Mutations in a nanobody against a BrnT family toxin, worked through one mutant at a time

The target is a BrnT family toxin from Hyphomicrobium, the toxin half of a bacterial toxin-antitoxin pair; the sequence may be one domain of it. The binder is a nanobody of 125 residues, and both chains are numbered sequentially from their first residue.

Target sequence: MGPAKAATNVVRHGVTFERAKDVFVDQKAIEALDESSSDEERWRILGRSSAGILMVVYTERRGRIRIISARMADKRERKTYLEQE
Starting nanobody: QVQLVETGGGLVQTGGSLRLSCKASGRTSDIRVVGWFRQAPGKERDFVAKIRTVGSITTYADSVKGRFTISRDNASNMVYLLMNNLKPEDTAVYYCAAAVLKRGRWIPLNEYDYWGQGTQVTVSS

In silico complex, binder last:
């Protein structure tokens, strides 16, 4: 069939999973609950990457981070990230 | 609320090792980061190491990198700081701290909401 799911996710979101992982080591990252989920524990993280400030939705599976989606931060999200010291 | 209690401090000779423990209790499900900090007399509190509760991603201050290891036991809400090759400069009161998520807003993970009372580490020459 086609390439791995990782390659498909890169095309859809314009952000690689490799770059999305950068947000988890950003010392200035900020997080919130993902209010779009009901019973599933999902979190949103805004953090810096080599591609700029990203918004990443993630969950935990067996103690590990599982990235659900990643995209460039929108204007409001970017402003929120930059206004923290 | 979250309560943090440090244990494992003490007196050790230069080159020695200690393991500090941080026990979290209360509403621990909201904890996203547990960190260790230290404060020597007359100095500001310094960052030592931190671990994310999801993914167990660790970060260390340059001064301790390669000598200290932070780890977490998911089942027990325990965070450990293994300190090897201790130096007199490591003498300080060590604190664990927790950053927690709050409903309805973005929370900086480098701002810690809860702090333990500290444990003394003394490294003799």
């Amino acid at each position: 069939m086609g390439p791995a799911k990782a390659a498909t996710n890169v095309v859809r979101h314009g952000v690689t999973f490799e770059r999305a992982k950068d947000v988890f080591v950003d010392q200035k990252a900020i997080e919130a609950l993902d209010e779009s989920s009901s019973d599933e524990e999902r979190w949103r993280i805004l953090g810096r990457s080599s591609a700029g400030i990203l918004m990443v939705v993630y969950t935990e599976r067996r103690g590990r981070i599982r990235i659900i989606s990643a995209r460039m931060a929108d204007k409001r999200e970017r402003k929120t990230y930059l206004e923290q010291e | 609320q979250v309560q943090l209690v440090e244990t494992g401090g003490g007196l050790v000779q230069t080159g020695g090792s200690l393991r500090l423990s941080c026990k979290a209790s209360g509403r621990t499900s909201d904890i996203r980061v547990v960190g260790w900090f230290r404060q020597a007399p007359g100095k500001e509190r310094d960052f030592v190491a931190k671990i994310r509760t999801v993914g167990s991603i660790t970060t260390y201050a340059d001064s301790v990198k390669g000598r200290f290891t932070i780890s977490r036991d998911n089942a027990s809400n325990m965070v450990y700081l293994l300190m090897n090759n201790l130096k007199p400069e490591d003498t300080a009161v060590y604190y664990c701290a927790a950053a927690v998520l709050k409903r309805g807003r973005w929370i900086p993970l480098n701002e810690y909401d809860y702090w333990g009372q500290g444990t003394q580490v003394t490294v003799s020459s």

All the structures and all the changes in binding described here were computed, not measured.

In the starting model, the nanobody sat mainly on the target's strands, with CDR3 covering the most ground. Its Trp106 packed among target residues Ile30, Glu31, Ala32, Arg44, Ile45, Leu46 and Thr80. Next to it, Ile107 and Leu109 made backbone hydrogen bonds to the target's Glu31 and Ala29, and Leu101 lay on Glu31 and Trp43. From CDR2, Arg52 formed a salt bridge with Glu31 and a hydrogen bond with Tyr58, Lys50 bonded to Gln27, and Ile57 packed on Phe24 and Ile65. CDR1 added Arg32, resting on Trp43. Each mutant below is compared with the parent, meaning the best design up to that point.

1. The first mutant was V33S/R52L/W106R, and predicted affinity decreased sharply, so the starting design remained the parent. Val33 had no steady contact with the target, but Arg52 held Glu31 and Tyr58, and Trp106 filled the largest patch in the interface. The mutant could not be placed reliably on the target, so there are no new contacts to compare. A likely factor is W106R, which put a charge where a large aromatic ring had sat among mostly hydrophobic residues, though the three mutations were not separated.

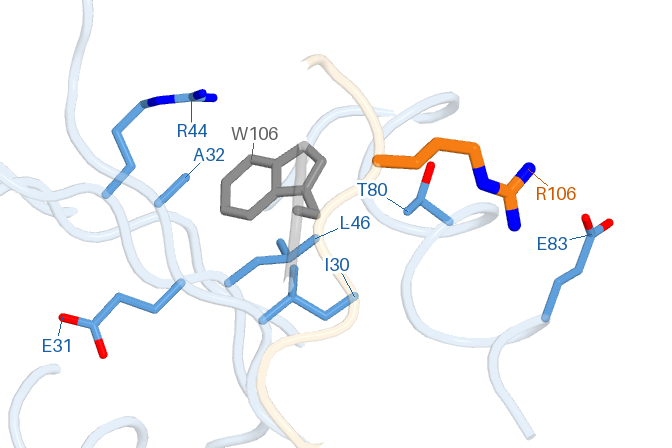
Close-up of W106R, with the old side chain in gray, the new one in orange and target residues including Ile30, Arg44, Leu46 and Thr80 in blue. Only one of the repeated predictions is pictured each time, with dashes for its possible hydrogen bonds; the text follows the consensus of the predictions, so the two can differ.

2. G55F/L101K/I107V is predicted to be strongly damaging, and the parent was kept. The contacts alone would not have suggested it. Phe55 packed on the target's Phe24 and Ile65, where Gly55 had made only light contact. Lys101 kept its place on Trp43 and gained a salt bridge with Glu41, and Val107 preserved the backbone hydrogen bond to Glu31. The visible loss was on Arg52, which gave up its bond to Tyr58 and bonded to the backbone of Phe24 instead. That seems too small to account for so large a drop.

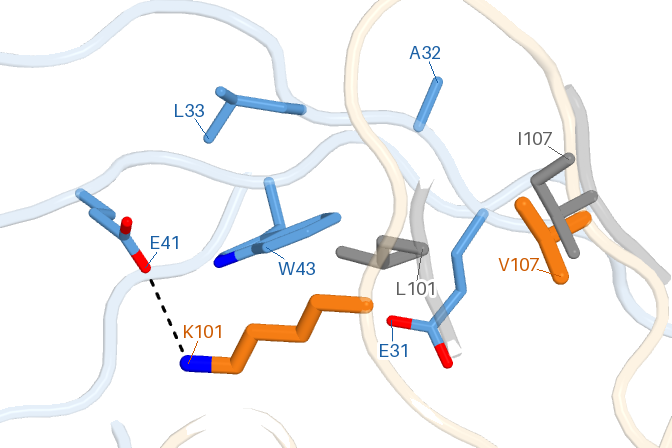
Close-up of L101K and I107V beside target residues Glu31, Leu33, Glu41 and Trp43.

3. K50Y/G104W/P108F is expected to hurt binding badly, and the parent did not change. In the parent, Lys50 bonded to the target's Gln27, Gly104 brushed Glu35 and Pro108 packed on Ile30. No dependable placement came out for the mutant, so its contacts can't say which mutation was at fault. All three brought in large aromatic side chains, and one or more may simply have been too bulky for its spot.

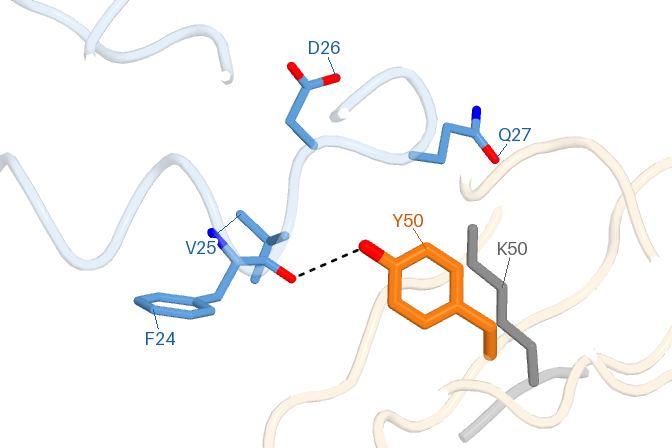
Close-up of K50Y near target residues Phe24, Val25, Asp26 and Gln27.

4. With T53L/L101F, computed binding went up, and this mutant became the new parent. Residue 53, in CDR2, had no steady contact with the target before or after. In CDR3, Leu101 had packed on Glu31 and Trp43, while Phe101 packed on Leu33 and Trp43. Arg32 also gained a hydrogen bond to Tyr58, and Ile107 now packed on Glu31. An aromatic ring probably suits the neighborhood of Trp43 and Leu33, but the contribution of T53L was not isolated.

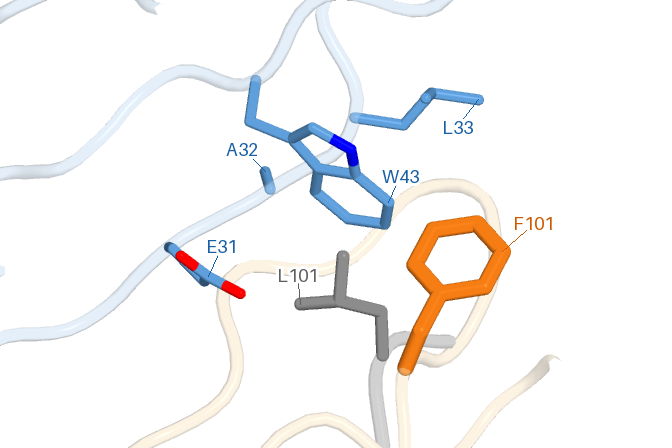
Close-up of L101F with target residues Glu31, Ala32, Leu33 and Trp43.

5. R52Q/G55K/N110D is predicted to weaken binding by a wide margin, so the T53L/L101F design stayed as the parent. Its Arg52 paired with Glu31 and bonded to Tyr58, while Gly55 and Asn110 touched the target only lightly, at Gly63 and Ile65 and at Gln27 and Lys28. The mutant had no trustworthy pose. Glutamine is uncharged and could not have replaced the salt bridge to Glu31, which may be part of the story; the other two mutations can't be ruled out.

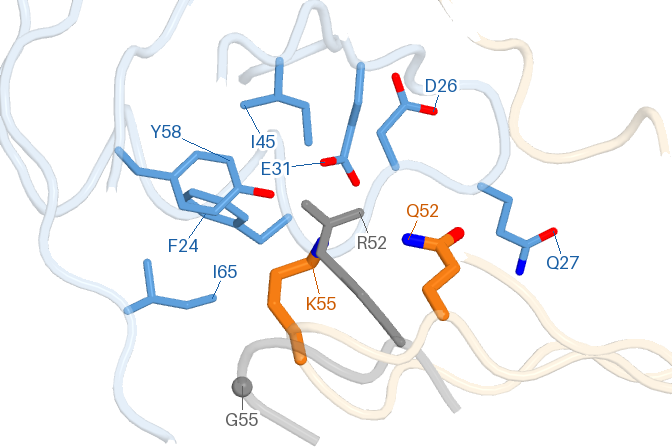
Close-up of G55K and R52Q around target residues Phe24, Glu31, Tyr58 and Ile65.

6. R52M/P108R is predicted to be tolerated, with binding about level, and the parent was retained. Met52 lost the salt bridge to Glu31 and the bond to Tyr58, and packed on Phe24 instead. At the other end of the site, Pro108 had only grazed the target, whereas Arg108 packed on Ile30 and Gln84, bonded to Gln84 and formed a salt bridge with Glu85. The new contacts of Arg108 may have offset what was lost at position 52.

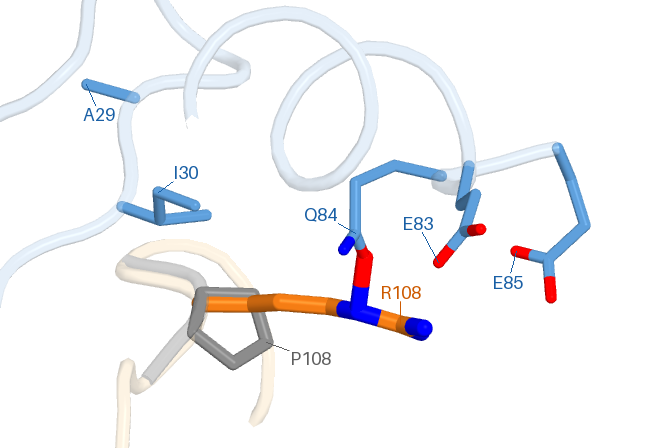
Close-up of P108R near target residues Ile30, Gln84 and Glu85.

7. For I107V/P108H, predicted affinity decreased, plainly but not drastically, and the parent stood. His108 packed on Ile30 and Gln84 and gained a hydrogen bond to Gln84. Val107 kept the backbone hydrogen bond to Glu31 but lost the packing that Ile107 had made there. Valine is the smaller side chain, which fits that loss, though whether it explains the whole decrease is unclear.

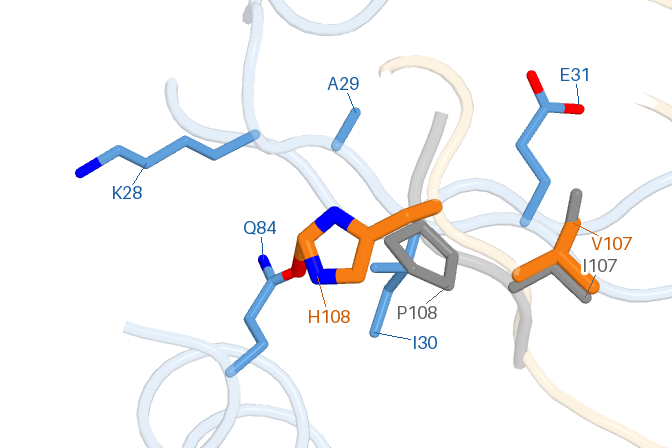
Close-up of P108H and I107V with target residues Ile30, Glu31 and Gln84.

8. R52M/I57E is predicted to be highly damaging, and the parent carried on unchanged. Ile57 had packed on the target's Phe24; Glu57 made only slight contact with it, as did Met52. The link from Arg52 to Glu31 and Tyr58 was gone, and so was the bond from Lys50 to Gln27, while Asn110 gained packing on Gln27. R52M had come through level in an earlier pairing, so I57E is the likelier problem, since a charged side chain is a poor partner for Phe24.

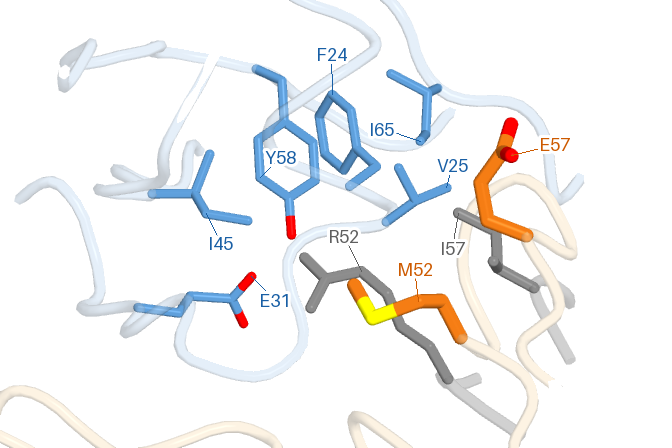
Close-up of R52M and I57E around target residues Phe24, Glu31, Tyr58 and Ile65.

9. R32M/F101G is expected to hurt severely, and the parent was not replaced. Arg32 had formed a salt bridge with Glu31, packed on Trp43 and bonded to Tyr58; Met32 kept only packing, on Glu31 and Trp43. Phe101 had packed on Leu33 and Trp43, and Gly101 hardly reached Leu33. New packing by Val54 and a backbone bond from Lys102 to Leu33 did not rescue the mutant. It probably suffered from losing a charge at one position and a whole side chain at the other.

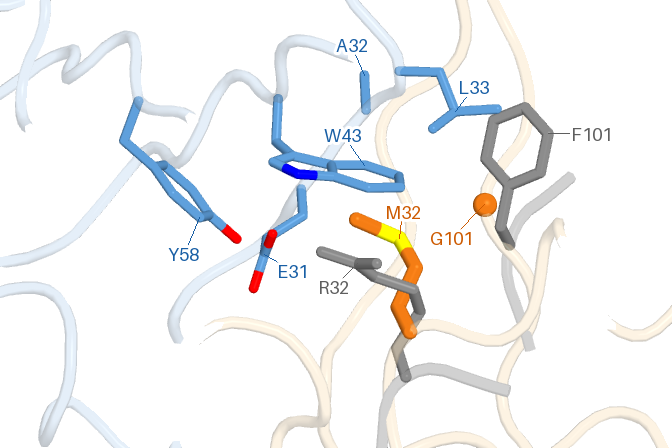
Close-up of R32M and F101G beside target residues Glu31, Leu33, Trp43 and Tyr58.

10. V54T/F101L/N110D is predicted to weaken binding greatly, leaving the parent in place. Thr54 kept Val54's packing on Glu60 and added Tyr58, and Asp110 formed a salt bridge with Lys28. Leu101, however, had only faint contact with Leu33 and none with Trp43. Leucine is smaller than phenylalanine and not aromatic, so the loss there may have outweighed the gains, but the three mutations came together.

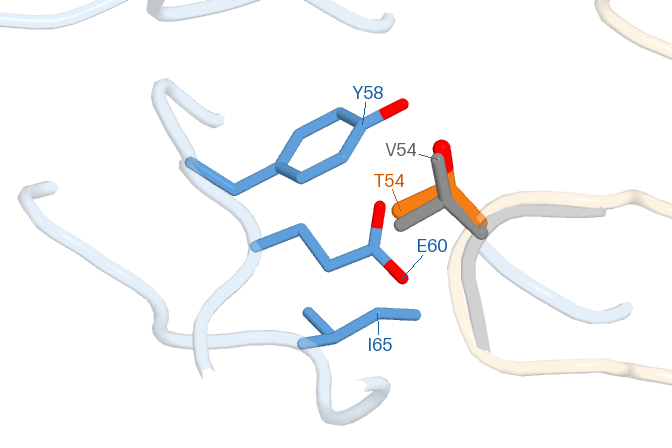
Close-up of V54T with target residues Tyr58, Glu60 and Ile65.

11. With G104E/P108I, computed binding went down steeply, and the parent was kept. Gly104 had sat lightly by the target's Glu35, and Pro108 by Ala29, Ile30 and Gln84. The model gave no reliable arrangement for this mutant, so the contacts explain nothing directly. Placing a glutamate near Glu35 sets two negative charges close together, which probably did not help.

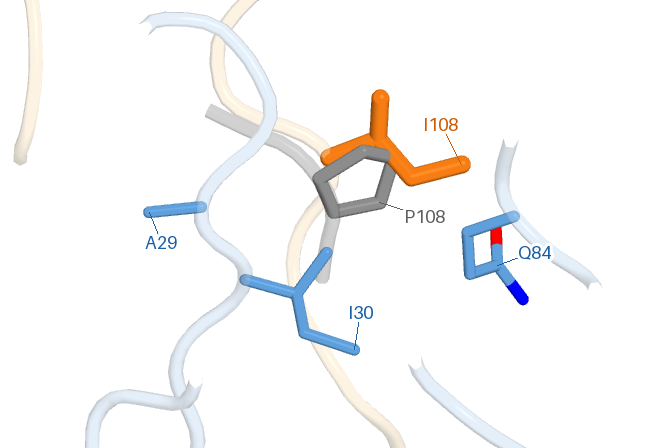
Close-up of P108I near target residues Ala29, Ile30 and Gln84.

12. F101W/G104F left predicted affinity essentially where it was, so the parent stayed. Trp101 packed on the same two target residues as Phe101, Leu33 and Trp43. Phe104 packed on Glu35, which Gly104 had only skimmed. Tryptophan is also aromatic, which likely explains why it could stand in at position 101; the extra packing at 104 brought no visible benefit.

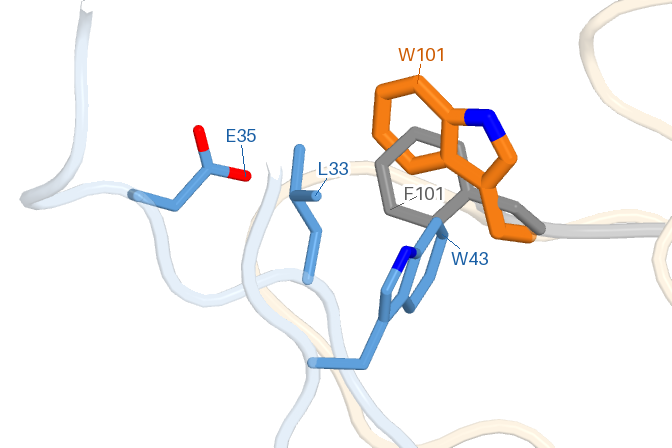
Close-up of F101W with target residues Leu33, Glu35 and Trp43.

13. I107K/P108M/L109N is predicted to be very damaging, and the parent held its place. The nanobody shifted on the target. Lys107 kept the backbone bond to Glu31 but not the packing, and Met108 packed on Gln84. Asn109 lost both the backbone bond to Ala29 and the packing on Ala29 and Glu31, settling on Lys28 with a backbone bond to Gln84. Arg32 exchanged Glu31 for Glu41 and lost Tyr58, and Lys50 lost Gln27. Swapping two hydrophobic side chains for polar ones probably loosened this stretch of CDR3.

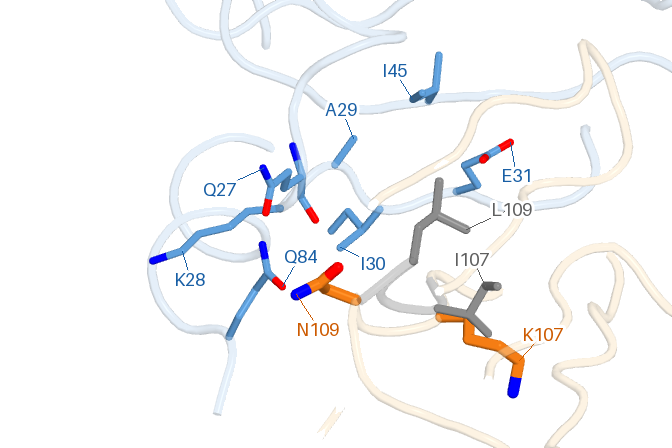
Close-up of L109N and I107K around target residues Lys28, Ala29, Glu31 and Gln84.

14. V54W/W106E is expected to be severely harmful, and the parent remained. Val54 had packed on Glu60, and Trp106 on its broad patch from Ile30 to Thr80. No credible pose was found for the mutant. As with the arginine tried earlier at 106, a charged side chain is probably a poor replacement for tryptophan among these mostly hydrophobic residues, although the bulk of Trp54 may have added to the trouble.

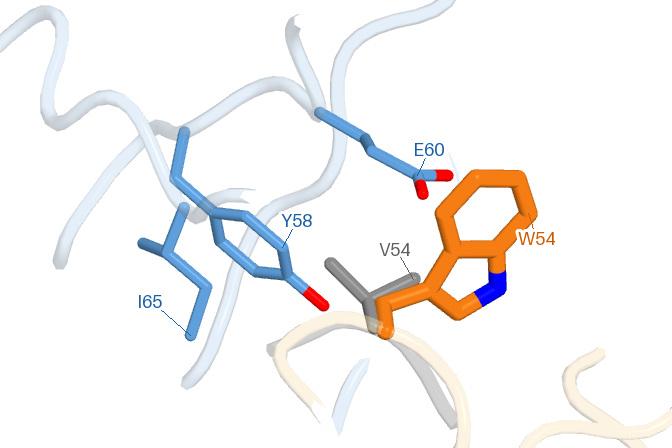
Close-up of V54W, laid onto the earlier design's pose, with target residues Tyr58, Glu60 and Ile65.

15. R52M/V54A/E111R is predicted to be advantageous, and it became the new parent. Met52 again gave up Glu31 and Tyr58 for packing on Phe24. Ala54 packed on Tyr58 rather than Glu60, and Gly55 gained a backbone hydrogen bond to Glu60. Glu111 had made no steady contact, but Arg111 formed a salt bridge with Glu85. Ile57 also gained packing on Ile65, and Pro108 on Ile30. Reversing the charge opposite Glu85 is a plausible source of the gain, but the three mutations were not tested apart.

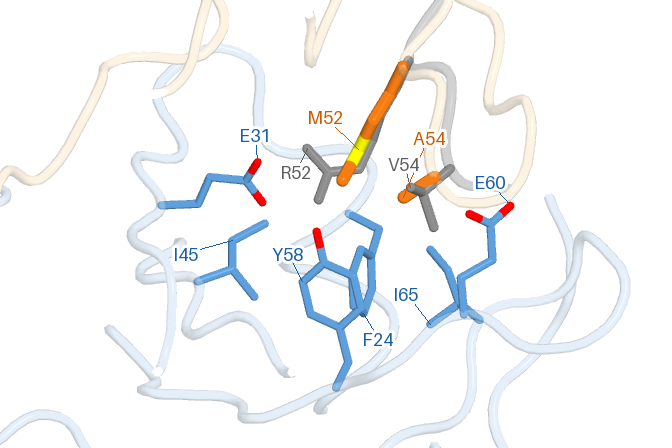
Close-up of R52M and V54A beside target residues Phe24, Tyr58, Glu60 and Ile65.

16. For F101L/G104I/I107V, predicted affinity decreased heavily, and the parent was unchanged. Leu101 packed on Glu31, Ala32 and Leu33 but no longer on Trp43. Ile104 touched Glu35 as lightly as Gly104 had, while the salt bridge from Arg103 to Glu35 disappeared. Val107 kept its backbone bond and again lost the packing on Glu31. Losing the aromatic ring at 101 probably mattered, alongside the other changes.

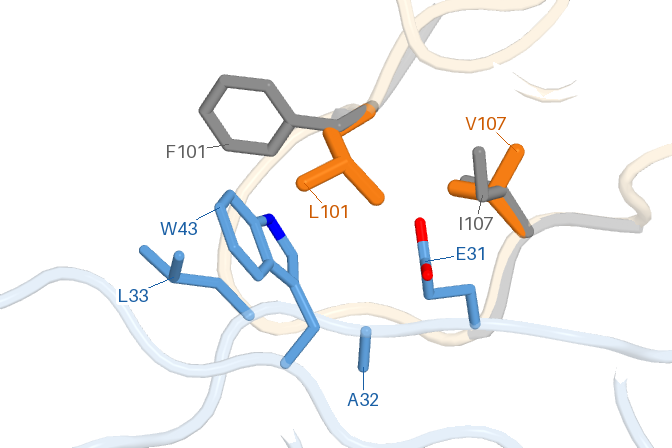
Close-up of F101L and I107V with target residues Glu31, Ala32, Leu33 and Trp43.

17. K50R/G55L is predicted to weaken binding, by a clear but not extreme amount, and the parent stayed. Arg50 bonded to the backbone of Phe24 instead of to Gln27. Leu55 packed on Phe24, Tyr58, Glu60 and Ile65, but the backbone hydrogen bond from Gly55 to Glu60 was lost. The added hydrophobic packing apparently did not make up for the polar contacts given up.

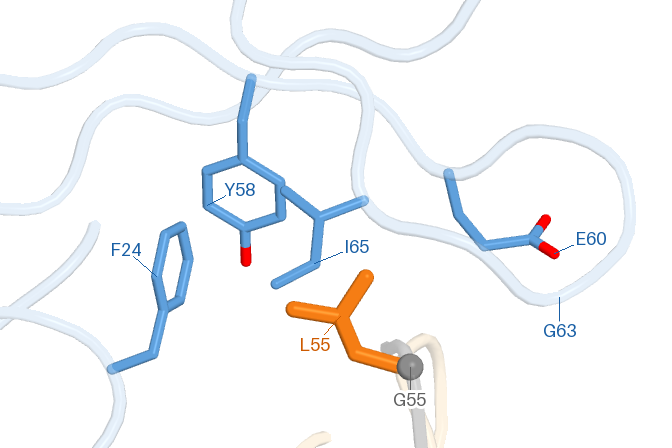
Close-up of G55L near target residues Phe24, Tyr58, Glu60 and Ile65.

18. M52L/L53V is predicted to be neutral, and the parent was kept. Leu52 touched Phe24 more lightly than Met52 had, and Val53 stayed at the edge of Glu60 just as Leu53 had. Ala54 gained packing on Ile65, while Gly55 lost its bond to Glu60 and Pro108 its packing on Ile30. Both swaps exchanged one hydrophobic side chain for another, which may be why so little changed.

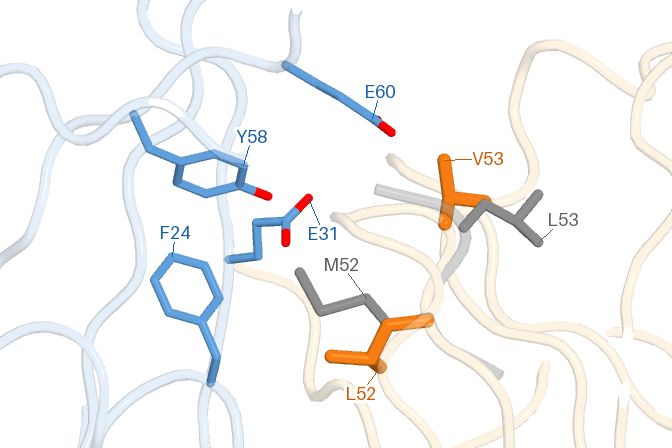
Close-up of M52L and L53V with target residues Phe24, Glu31, Tyr58 and Glu60.

The best design overall was therefore the mutant from trial 15, which carries R52M/T53L/V54A/L101F/E111R relative to the start. Its predicted affinity is far higher than that of the starting design.

Final nanobody: QVQLVETGGGLVQTGGSLRLSCKASGRTSDIRVVGWFRQAPGKERDFVAKIMLAGSITTYADSVKGRFTISRDNASNMVYLLMNNLKPEDTAVYYCAAAVFKRGRWIPLNRYDYWGQGTQVTVSS

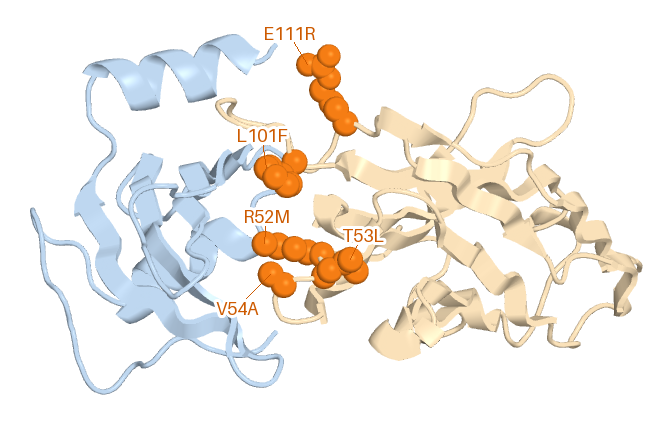
The whole final complex, with the target in pale blue, the nanobody in pale orange and the side chains that differ from the start as orange spheres.

What does this target want from a binder? The predictions favor a large aromatic side chain at 106, set among Ile30, Ala32, Ile45 and Leu46; both mutants with a charge there fell sharply. They also favor an aromatic at 101, against Leu33 and Trp43. Phenylalanine came with a gain and tryptophan held level, while going back to leucine or down to glycine came with large losses. Ile107 and Leu109 are best left hydrophobic, with their backbone bonds to Glu31 and Ala29 intact, since every mutant that changed either one did worse.

The target's acidic residues call for positive charge in particular places: Arg32 at Glu31, Arg103 at Glu35 and, probably, Arg111 at Glu85. Glutamate at 104, close to Glu35, is best avoided. Lys50 serves Gln27 well, and both of its replacements came with losses.

In CDR2, position 52 can give up its charge for a hydrophobic side chain on Phe24, though methionine's results depended on its companions. Isoleucine suits 57, small alanine looks good at 54, and glycine at 55 was never improved on. Pro108 is a sound default, with arginine the only replacement that held level. Asn110 is also worth keeping, as both mutants with aspartate there did much worse. Most of these mutations were made in combination, so the advice for any single position is a lead to test, not a settled rule.